Target, the phosphate starvation-inducible protein PsiF from Sphingomonadales: MMMGVTGTAIAAPDPGKKACAKEARVLCPAEMKALSRKRVEACMIKNIEKTSPTCKAAMLRIKAEREDAGKT

Starting antibody Fv: VH: QVQLQQSGTELKKPGASVKISCKATGYTFTSYDIEWIKQRPGHGLEWIGEIDPSDGSTNYNENFKGKATFTANTSSNTVYMQLSSLTSEDSAVYYCARDGSWQPVLYWGQGTLVTVSA VL: DIVMTQSQKFMSTSVGDRVSVTCKASQNIDSMVAWYQEKPGQSPKTLIYSATNRFSGVPDRFTGSASGTDFTLTITNVQSEDLAEYFCQQEESYPATFGGGTKLEIK

Predicted starting complex, target first:
């Protein structure tokens, strides 16, 4: 099994990409078309209660990271 | 505008390693993933993997684990790919590409030719 | 892995014609498909993303469409500068995968 060799197999870049992209096309179409990570994330955070459990978990993580960045 | 400038052509012997650079301009470097793609005549295009420059996290195609290693330097807005234990199968053009954030769209670098021969 | 099949390796057409390049996914990938153009001596450029959206600066004679797992890039009013290789890519599942490419010749 080659998956665990790097030690990063469970920590994927941009967790919202795979967890939320399908839902974002429905919930945030203009932001998706703009090709802007910041705008898509903001829109999806605003709509978080309409998201599936998997997407919601990713968005809560992103929301926390953005709030921490804003404090600095 | 988004531009990715890759390092120049590499000629290597089997067993060596190579490190290709990809310098990003025209956007906020840490806001988008960088992907790496291999192009070999007769074998099409292969996705090697991706790196998130904001935290250095990576995701590799299983076929390239142990072969490719990505790093990022946020001071120089540059991503690197190192290929180890080179063989003739590693002779290819290698592209870096910036993703479109949750959309299947890529902004391609100009490519780096790597030739491995005895 | 998801296999993207471009069954036509070569296509030949004339200036002013309409041509369609096809790509079939081995499973449902929704609209997570892009089309790229690689002209001789140049790096690939994005034409279409999310199956149907034209990338910035792409002429409207390039159109993407989808039906189930069948994806099509249509070029109307073909121009001599459209001499290129065209390939599709999916990003629904890791690893991202590409079609084998279709070389378009202008006679």
């Amino acid at each position: 099994m080659m998956m665990g060799v790097t030690g990063t197999a469970i920590a994927a870049p941009d967790p919202g990409k795979k967890a939320c992209a399908k839902e974002a096309r429905v919930l945030c179409p203009a932001e998706m078309k703009a090709l802007s990570r910041k705008r898509v994330e903001a829109c999806m955070i605003k709509n978080i209660e309409k998201t599936s459990p998997t997407c919601k978990a990713a968005m809560l993580r992103i929301k926390a990271e953005r709030e921490d960045a804003g404090k600095t | 505008q988004v531009q990715l400038q890759q390092s120049g052509t590499e000629l290597k012997k089997p067993g060596a390693s190579v490190k290709i650079s990809c310098k990003a301009t025209g956007y906020t470097f840490t806001s988008y993933d960088i992907e790496w793609i291999k192009q070999r005549p007769g074998h099409g295009l292969e996705w090697i993997g991706e790196i998130d420059p904001s935290d250095g996290s990576t995701n590799y195609n299983e076929n390239f684990k142990g072969k490719a290693t990505f790093t990022a330097n946020t001071s120089s807005n540059t991503v690197y790919m190192q290929l180890s234990s080179l063989t003739s199968e590693d002779s290819a053009v290698y592209y870096c590409a910036r993703d479109g954030s949750w959309q299947p769209v890529l902004y391609w670098g100009q490519g780096t030719l790597v030739t491995v021969s005895a | 892995d998801i296999v993207m099949t471009q069954s036509q390796k070569f296509m030949s057409t004339s200036v002013g014609d309409r041509v369609s390049v096809t790509c079939k996914a081995s499973q449902n990938i929704d609209s997570m498909v892009a089309w790229y153009q690689e002209k001789p001596g140049q790096s690939p450029k994005t034409l279409i993303y999310s199956a149907t959206n034209r990338f910035s600066g792409v002429p409207d004679r390039f159109t993407g469409s989808a039906s189930g797992t069948d994806f099509t890039l249509t070029i109307t009013n073909v121009q001599s500068e459209d001499l290129a290789e065209y390939f599709c890519q999916q990003e629904e599942s890791y690893p991202a995968t590409f079609g084998g490419g279709t070389k378009l010749e202008i006679k």

The site on PsiF spans a loop around P13 and D14, a helix carrying K17, K18, K22 and R25, and a stretch from M32 to M44 that mixes hydrophobic and basic residues.

Antibody residues are marked HC (heavy chain) or LC (light chain) and numbered sequentially along each chain; unmarked residues belong to the target. All structures and binding outcomes here are computed, and none has been measured.

## Variant 1: HC S31D + LC Y94D

Q: Does HC S31D + LC Y94D impair binding to PsiF?

A: No, predicted binding improves greatly, and this becomes the current lead. In CDR-L3, LC D94 replaces aromatic packing against K18 with a salt bridge. In CDR-H1, HC D31 keeps the backbone hydrogen bond to R37 and adds contact with K38, while HC E50 loses its salt bridge to K17. Both new acids plausibly suit this basic surface, but their contributions cannot be separated.

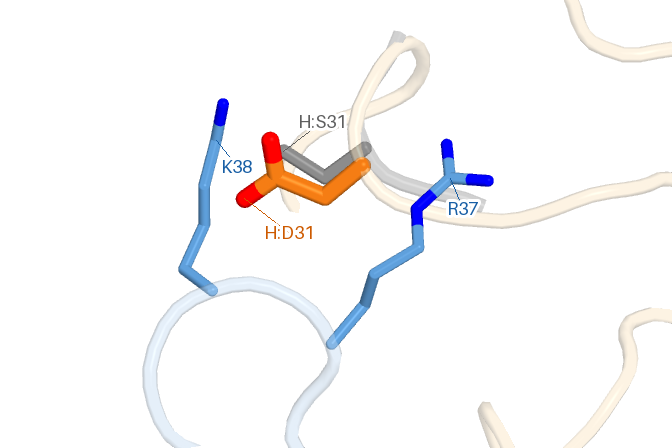
HC S31D beside R37 and K38, with the old side chain gray, the new one orange and target residues blue. Throughout, dashed lines are the polar contacts of just the one model drawn; a bond that most other predictions lack is treated as absent in the text.

## Variant 2: HC D55N + LC Y49S

Q: Does HC D55N + LC Y49S improve or worsen binding?

A: It worsens predicted binding. Framework residue LC Y49 rests against L35, which serine fails to reach. In CDR-H2, HC N55 gives up a faint contact with A11, and HC D52 loses its hydrogen bond to the D14 backbone. Either mutation could be responsible.

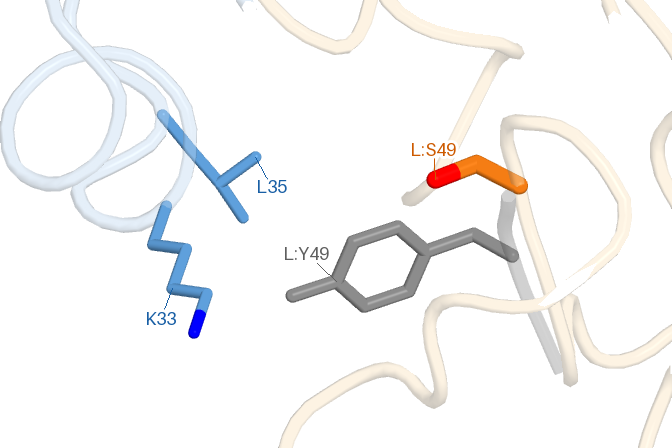
LC Y49S with target K33 and L35.

## Variant 3: HC E50V

Q: What is the expected affinity change for HC E50V?

A: None to speak of, so the current lead stays. Glutamate and valine both lie against P13 from CDR-H2. The glutamate has no salt bridge in this lead, which may be why its charge is dispensable here.

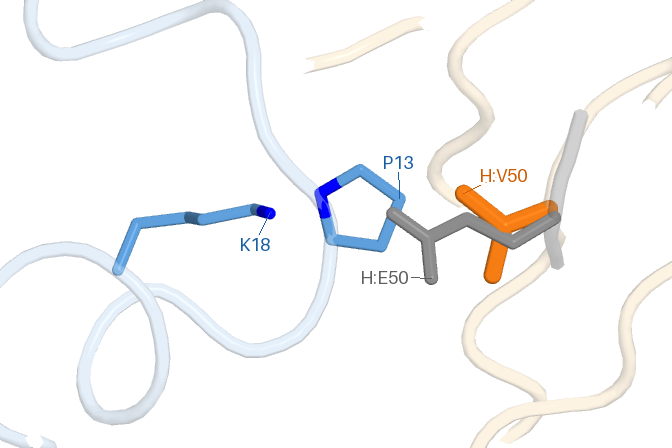
HC E50V with target P13 and K18.

## Variant 4: HC S57N

Q: Does HC S57N impair binding?

A: No, predicted binding is left intact, though the mutation is not kept. This CDR-H2 serine sits along A11, A12 and P13. Asparagine, also fairly small and polar, lets go of P13 but holds the alanines, which seems to suffice.

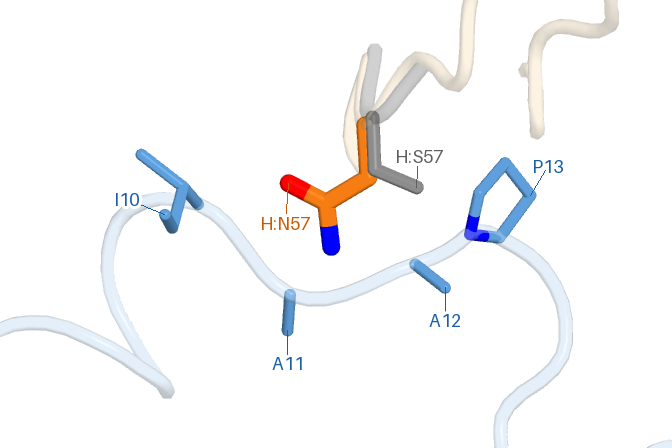
HC S57N beside target I10 through P13.

## Variant 5: HC W102F

Q: Is binding better or worse with HC W102F?

A: Much worse, by prediction. This CDR-H3 tryptophan hydrogen bonds to D14 and nestles among G16, K17, C20, A21, A24, M32, V40 and M44. Phenylalanine is smaller and lacks the ring NH, which could explain the drop. The variant cannot be placed reliably on the target, so its contacts are unknown.

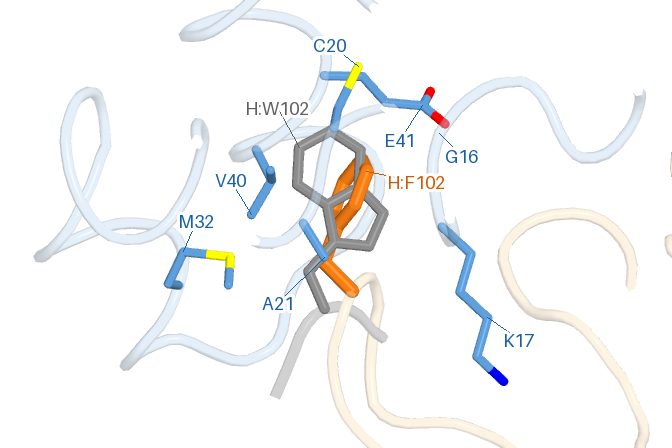
HC W102F among target residues including K17, C20, M32 and V40.

## Variant 6: HC R98V

Q: How is affinity expected to change with HC R98V?

A: It is expected to fall sharply. HC R98 only grazes L35, and valine makes no lasting contact, so direct interactions explain little. However, HC S101 loses S36 and HC V105 loses L35, suggesting that the arginine helps shape CDR-H3 from its base.

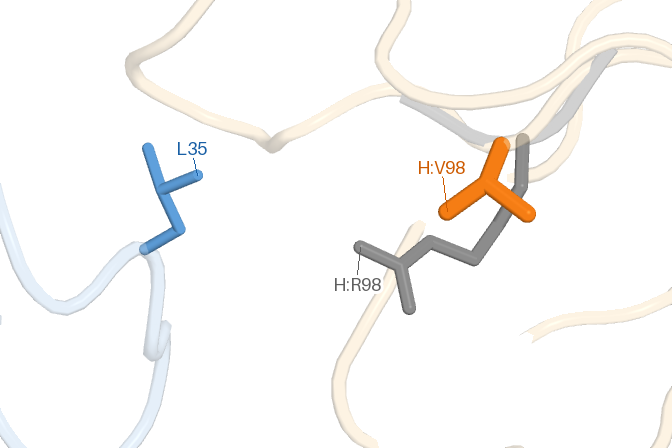
HC R98V near target L35.

## Variant 7: HC S57Y

Q: Does HC S57Y impair binding?

A: Yes, predicted binding suffers badly. Tyrosine keeps P13 but loses A11 and A12, and HC V105 parts from L35. A restored salt bridge between HC E50 and K17 does not compensate. The ring may be too bulky to sit along the target loop as serine and asparagine do.

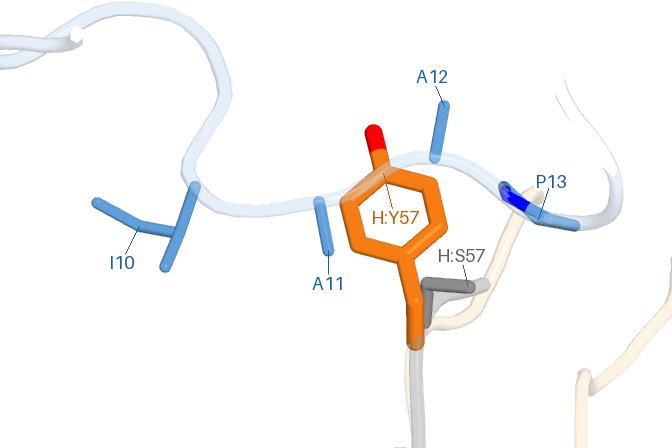
HC S57Y beside target I10 through P13.

## Variant 8: HC Y32W

Q: Does HC Y32W help or hurt binding?

A: It hurts predicted binding severely. Tryptophan preserves this CDR-H1 position's hydrogen bond to the L35 backbone and adds packing against L35 and S36. HC D52 loses its hydrogen bond to the D14 backbone, but the contacts do not readily explain so large a drop.

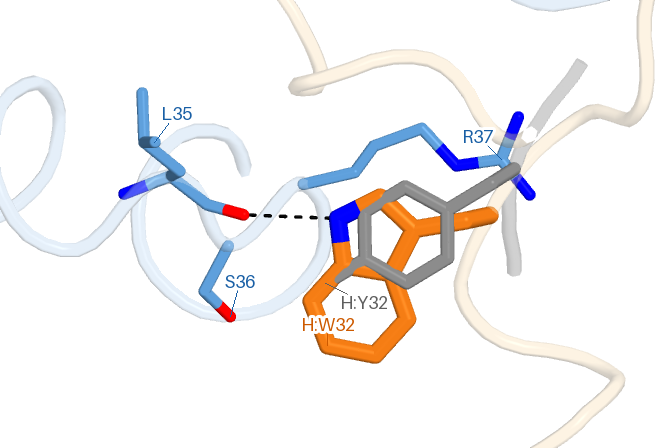
HC Y32W with target L35, S36 and R37.

## Variant 9: HC D33N

Q: What affinity change should we expect from HC D33N?

A: A predicted increase, making this the current lead. HC D33, in CDR-H1, forms a salt bridge with R37 but also sits near the negatively charged D14. Neutral asparagine still hydrogen bonds to R37, so it probably removes a repulsion while keeping a useful partner.

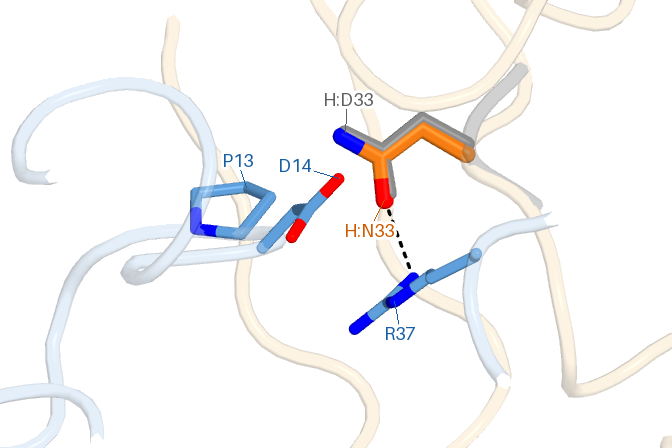
HC D33N with target P13, D14 and R37.

## Variant 10: HC S101G

Q: Does HC S101G weaken binding?

A: No, it improves predicted binding and joins the current lead. The CDR-H3 serine contacts L35 and R37 and hydrogen bonds to the R37 backbone, whereas glycine only brushes R37. Elsewhere, salt bridges form from HC E35 to K17 and from HC E50 to K18, and HC Q103 bonds to the M32 backbone, although HC V105 loses L35 and LC D30 loses its bridge to K22. Glycine's small size and flexibility may let the interface settle more favorably.

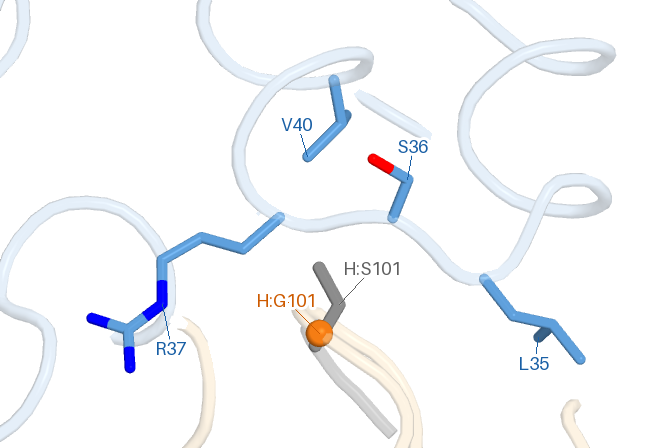
HC S101G with target L35, S36, R37 and V40.

## Variant 11: LC E91D + LC D94Y

Q: Does LC E91D + LC D94Y improve or worsen binding?

A: It worsens modelled binding. In CDR-L3, the shorter LC D91 keeps the salt bridge to K17 and adds one to K18. The restored LC Y94 trades its own K18 bridge for packing against P15 and K18. HC E50 also loses its K18 bridge, and both it and HC D52 leave P13. This rearrangement may be the cost, but neither mutation can be singled out.

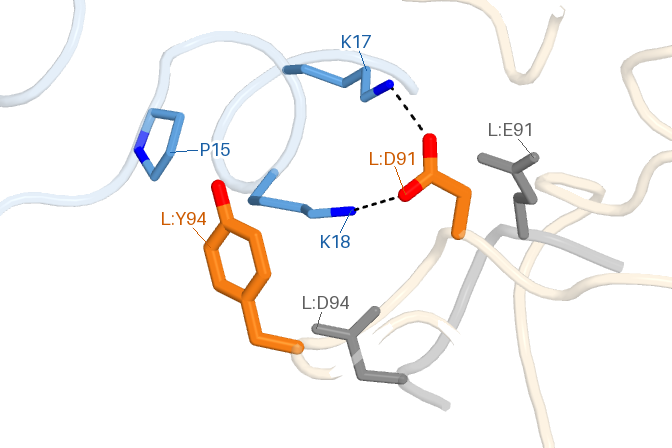
LC E91D + LC D94Y with target P15, K17 and K18.

## Variant 12: HC S57W

Q: What is the expected affinity change for HC S57W?

A: A predicted decrease. Tryptophan meets D14 and P15 instead of P13. HC E50 and HC D52 also lose P13, and the latter's bond to the D14 backbone disappears. As with tyrosine, a large ring seems to disturb the fit against this loop.

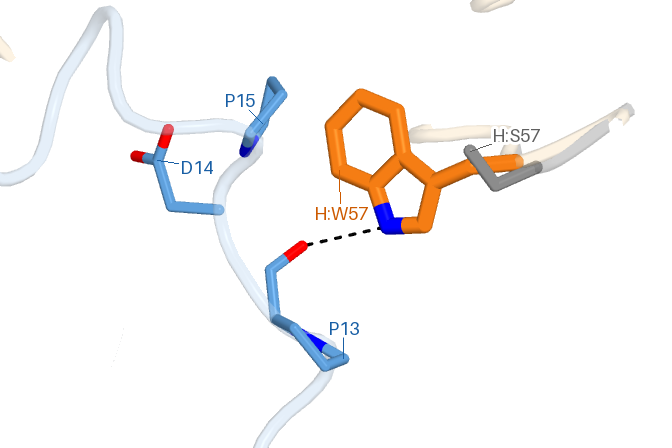
HC S57W near target P13, D14 and P15, with the old binder overlaid on the new pose.

## Variant 13: HC W102Q

Q: Does HC W102Q impair binding?

A: Yes, predicted binding falls steeply. Of the tryptophan's broad contacts, which in this lead extend to M59, glutamine retains only M32 and V40, and the D14 hydrogen bond is gone. A slim polar side chain apparently cannot fill this largely hydrophobic pocket.

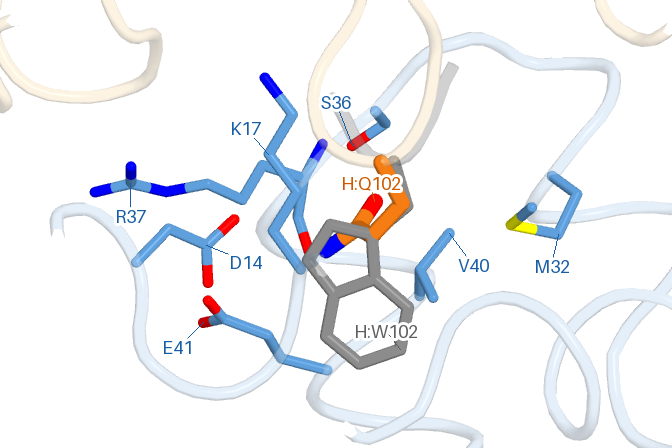
HC W102Q among target residues including D14, K17, M32 and V40.

## Variant 14: LC Y49G

Q: Is binding stronger or weaker with LC Y49G?

A: It is predicted to be weaker. Removing the ring removes its contact with L35. LC D30 and LC S31 also let go of R25, while LC D30 and LC E92 pair with K22. Together with the earlier serine variant, this suggests that covering L35 matters.

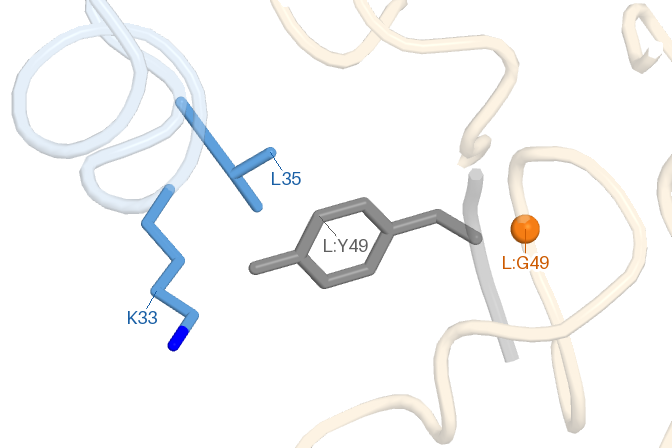
LC Y49G with target K33 and L35.

## Variant 15: HC D52T + HC N59F

Q: How should affinity change with HC D52T + HC N59F?

A: The prediction is a decrease. In CDR-H2, HC D52 touches P13, hydrogen bonds to the D14 backbone and forms a salt bridge with R37; threonine merely skims P15 and R37. HC F59 contacts K18 instead of P13. Losing the hold on P13 and R37 is a plausible cause, though neither mutation is tested alone.

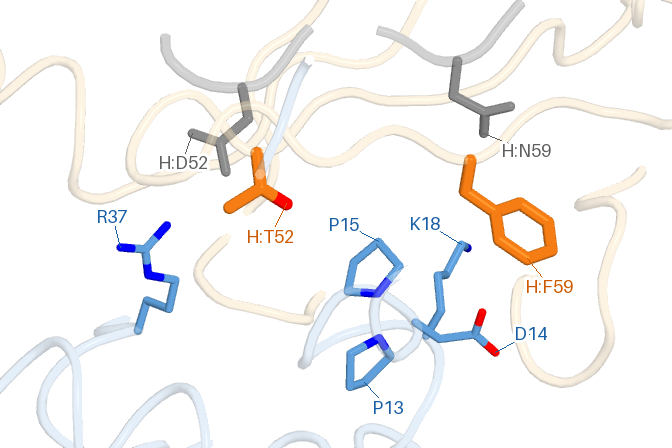
HC D52T + HC N59F with target P13, D14, P15, K18 and R37.

## Variant 16: HC W102N

Q: Does HC W102N impair binding?

A: Yes, computed binding is far weaker. Asparagine reaches only M32, giving up the D14 hydrogen bond and the rest of the pocket, while HC E50 and HC D52 slip off P13. Like phenylalanine and glutamine, it probably leaves too much space unfilled.

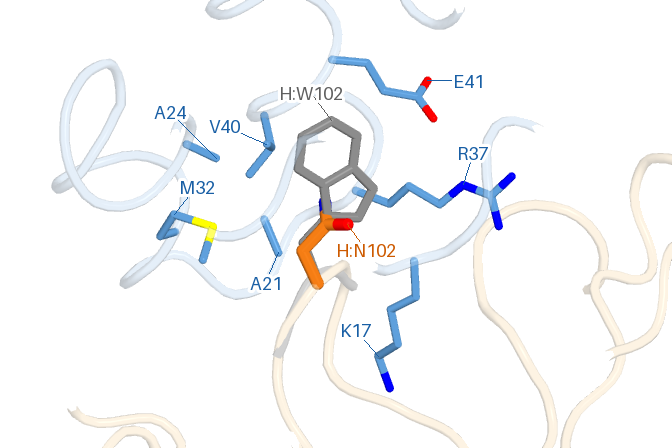
HC W102N among target residues including K17, A21, M32 and V40.

## Variant 17: LC S50F

Q: Does LC S50F improve or worsen binding?

A: Neither; it looks neutral in the prediction and is not kept. In CDR-L2, phenylalanine lies against R25, which serine hardly reaches, and HC Q103 gains a hydrogen bond to that arginine. Lost salt bridges, from LC D30 to R25 and from HC E35 to K17, may cancel the gains.

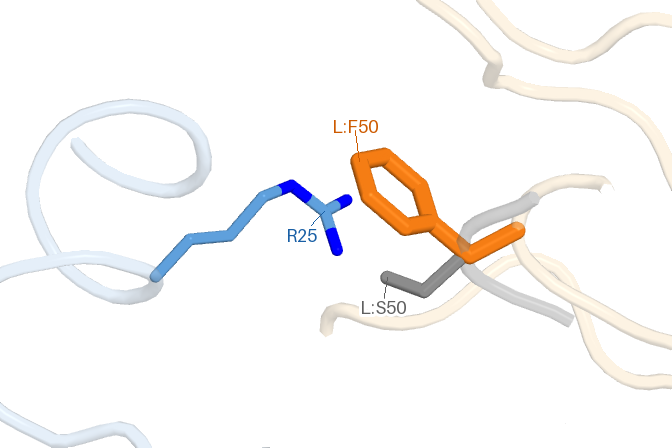
LC S50F beside target R25.

## What PsiF wants from a binder

The best design is variant 10, carrying HC S31D + HC D33N + HC S101G + LC Y94D. It is predicted to bind far better than the starting antibody, with a confidently modelled interface.

Final sequences: VH: QVQLQQSGTELKKPGASVKISCKATGYTFTDYNIEWIKQRPGHGLEWIGEIDPSDGSTNYNENFKGKATFTANTSSNTVYMQLSSLTSEDSAVYYCARDGGWQPVLYWGQGTLVTVSA VL: DIVMTQSQKFMSTSVGDRVSVTCKASQNIDSMVAWYQEKPGQSPKTLIYSATNRFSGVPDRFTGSASGTDFTLTITNVQSEDLAEYFCQQEESDPATFGGGTKLEIK

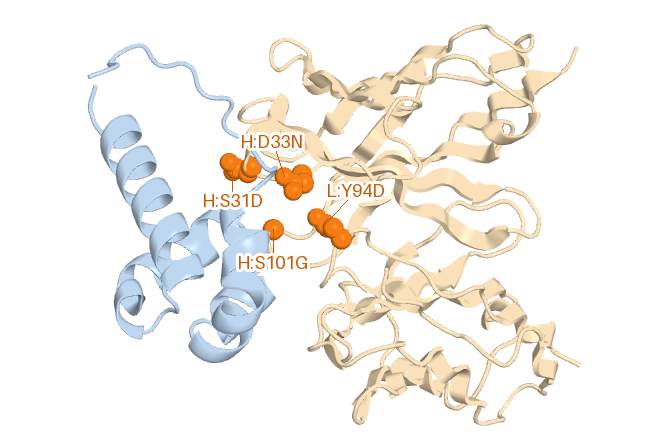
The final complex, with the target pale blue, the binder pale orange and side chains that differ from the start as orange spheres.

The predictions favor an interface built around tryptophan at HC 102, filling the pocket between the target helices and bonding to D14. They also favor tyrosine at LC 49 against L35, tyrosine at HC 32 by the L35 backbone, and arginine at HC 98, perhaps as loop support.

Acids suit the surrounding basic residues: HC D31 faces K38, HC D52 faces R37, LC D94 faces K18, and HC E35, HC D99 and LC E91 surround K17. At HC 33, close to D14, neutral asparagine is preferred. Small residues do well at HC 101 (glycine) and HC 57 (serine or asparagine).

The changes to avoid are shrinking HC W102, stripping the ring from LC Y49, swapping HC R98 for valine, and placing bulkier aromatics at HC 57 or HC 32. Extra contact alone does not reliably improve predicted binding to this surface.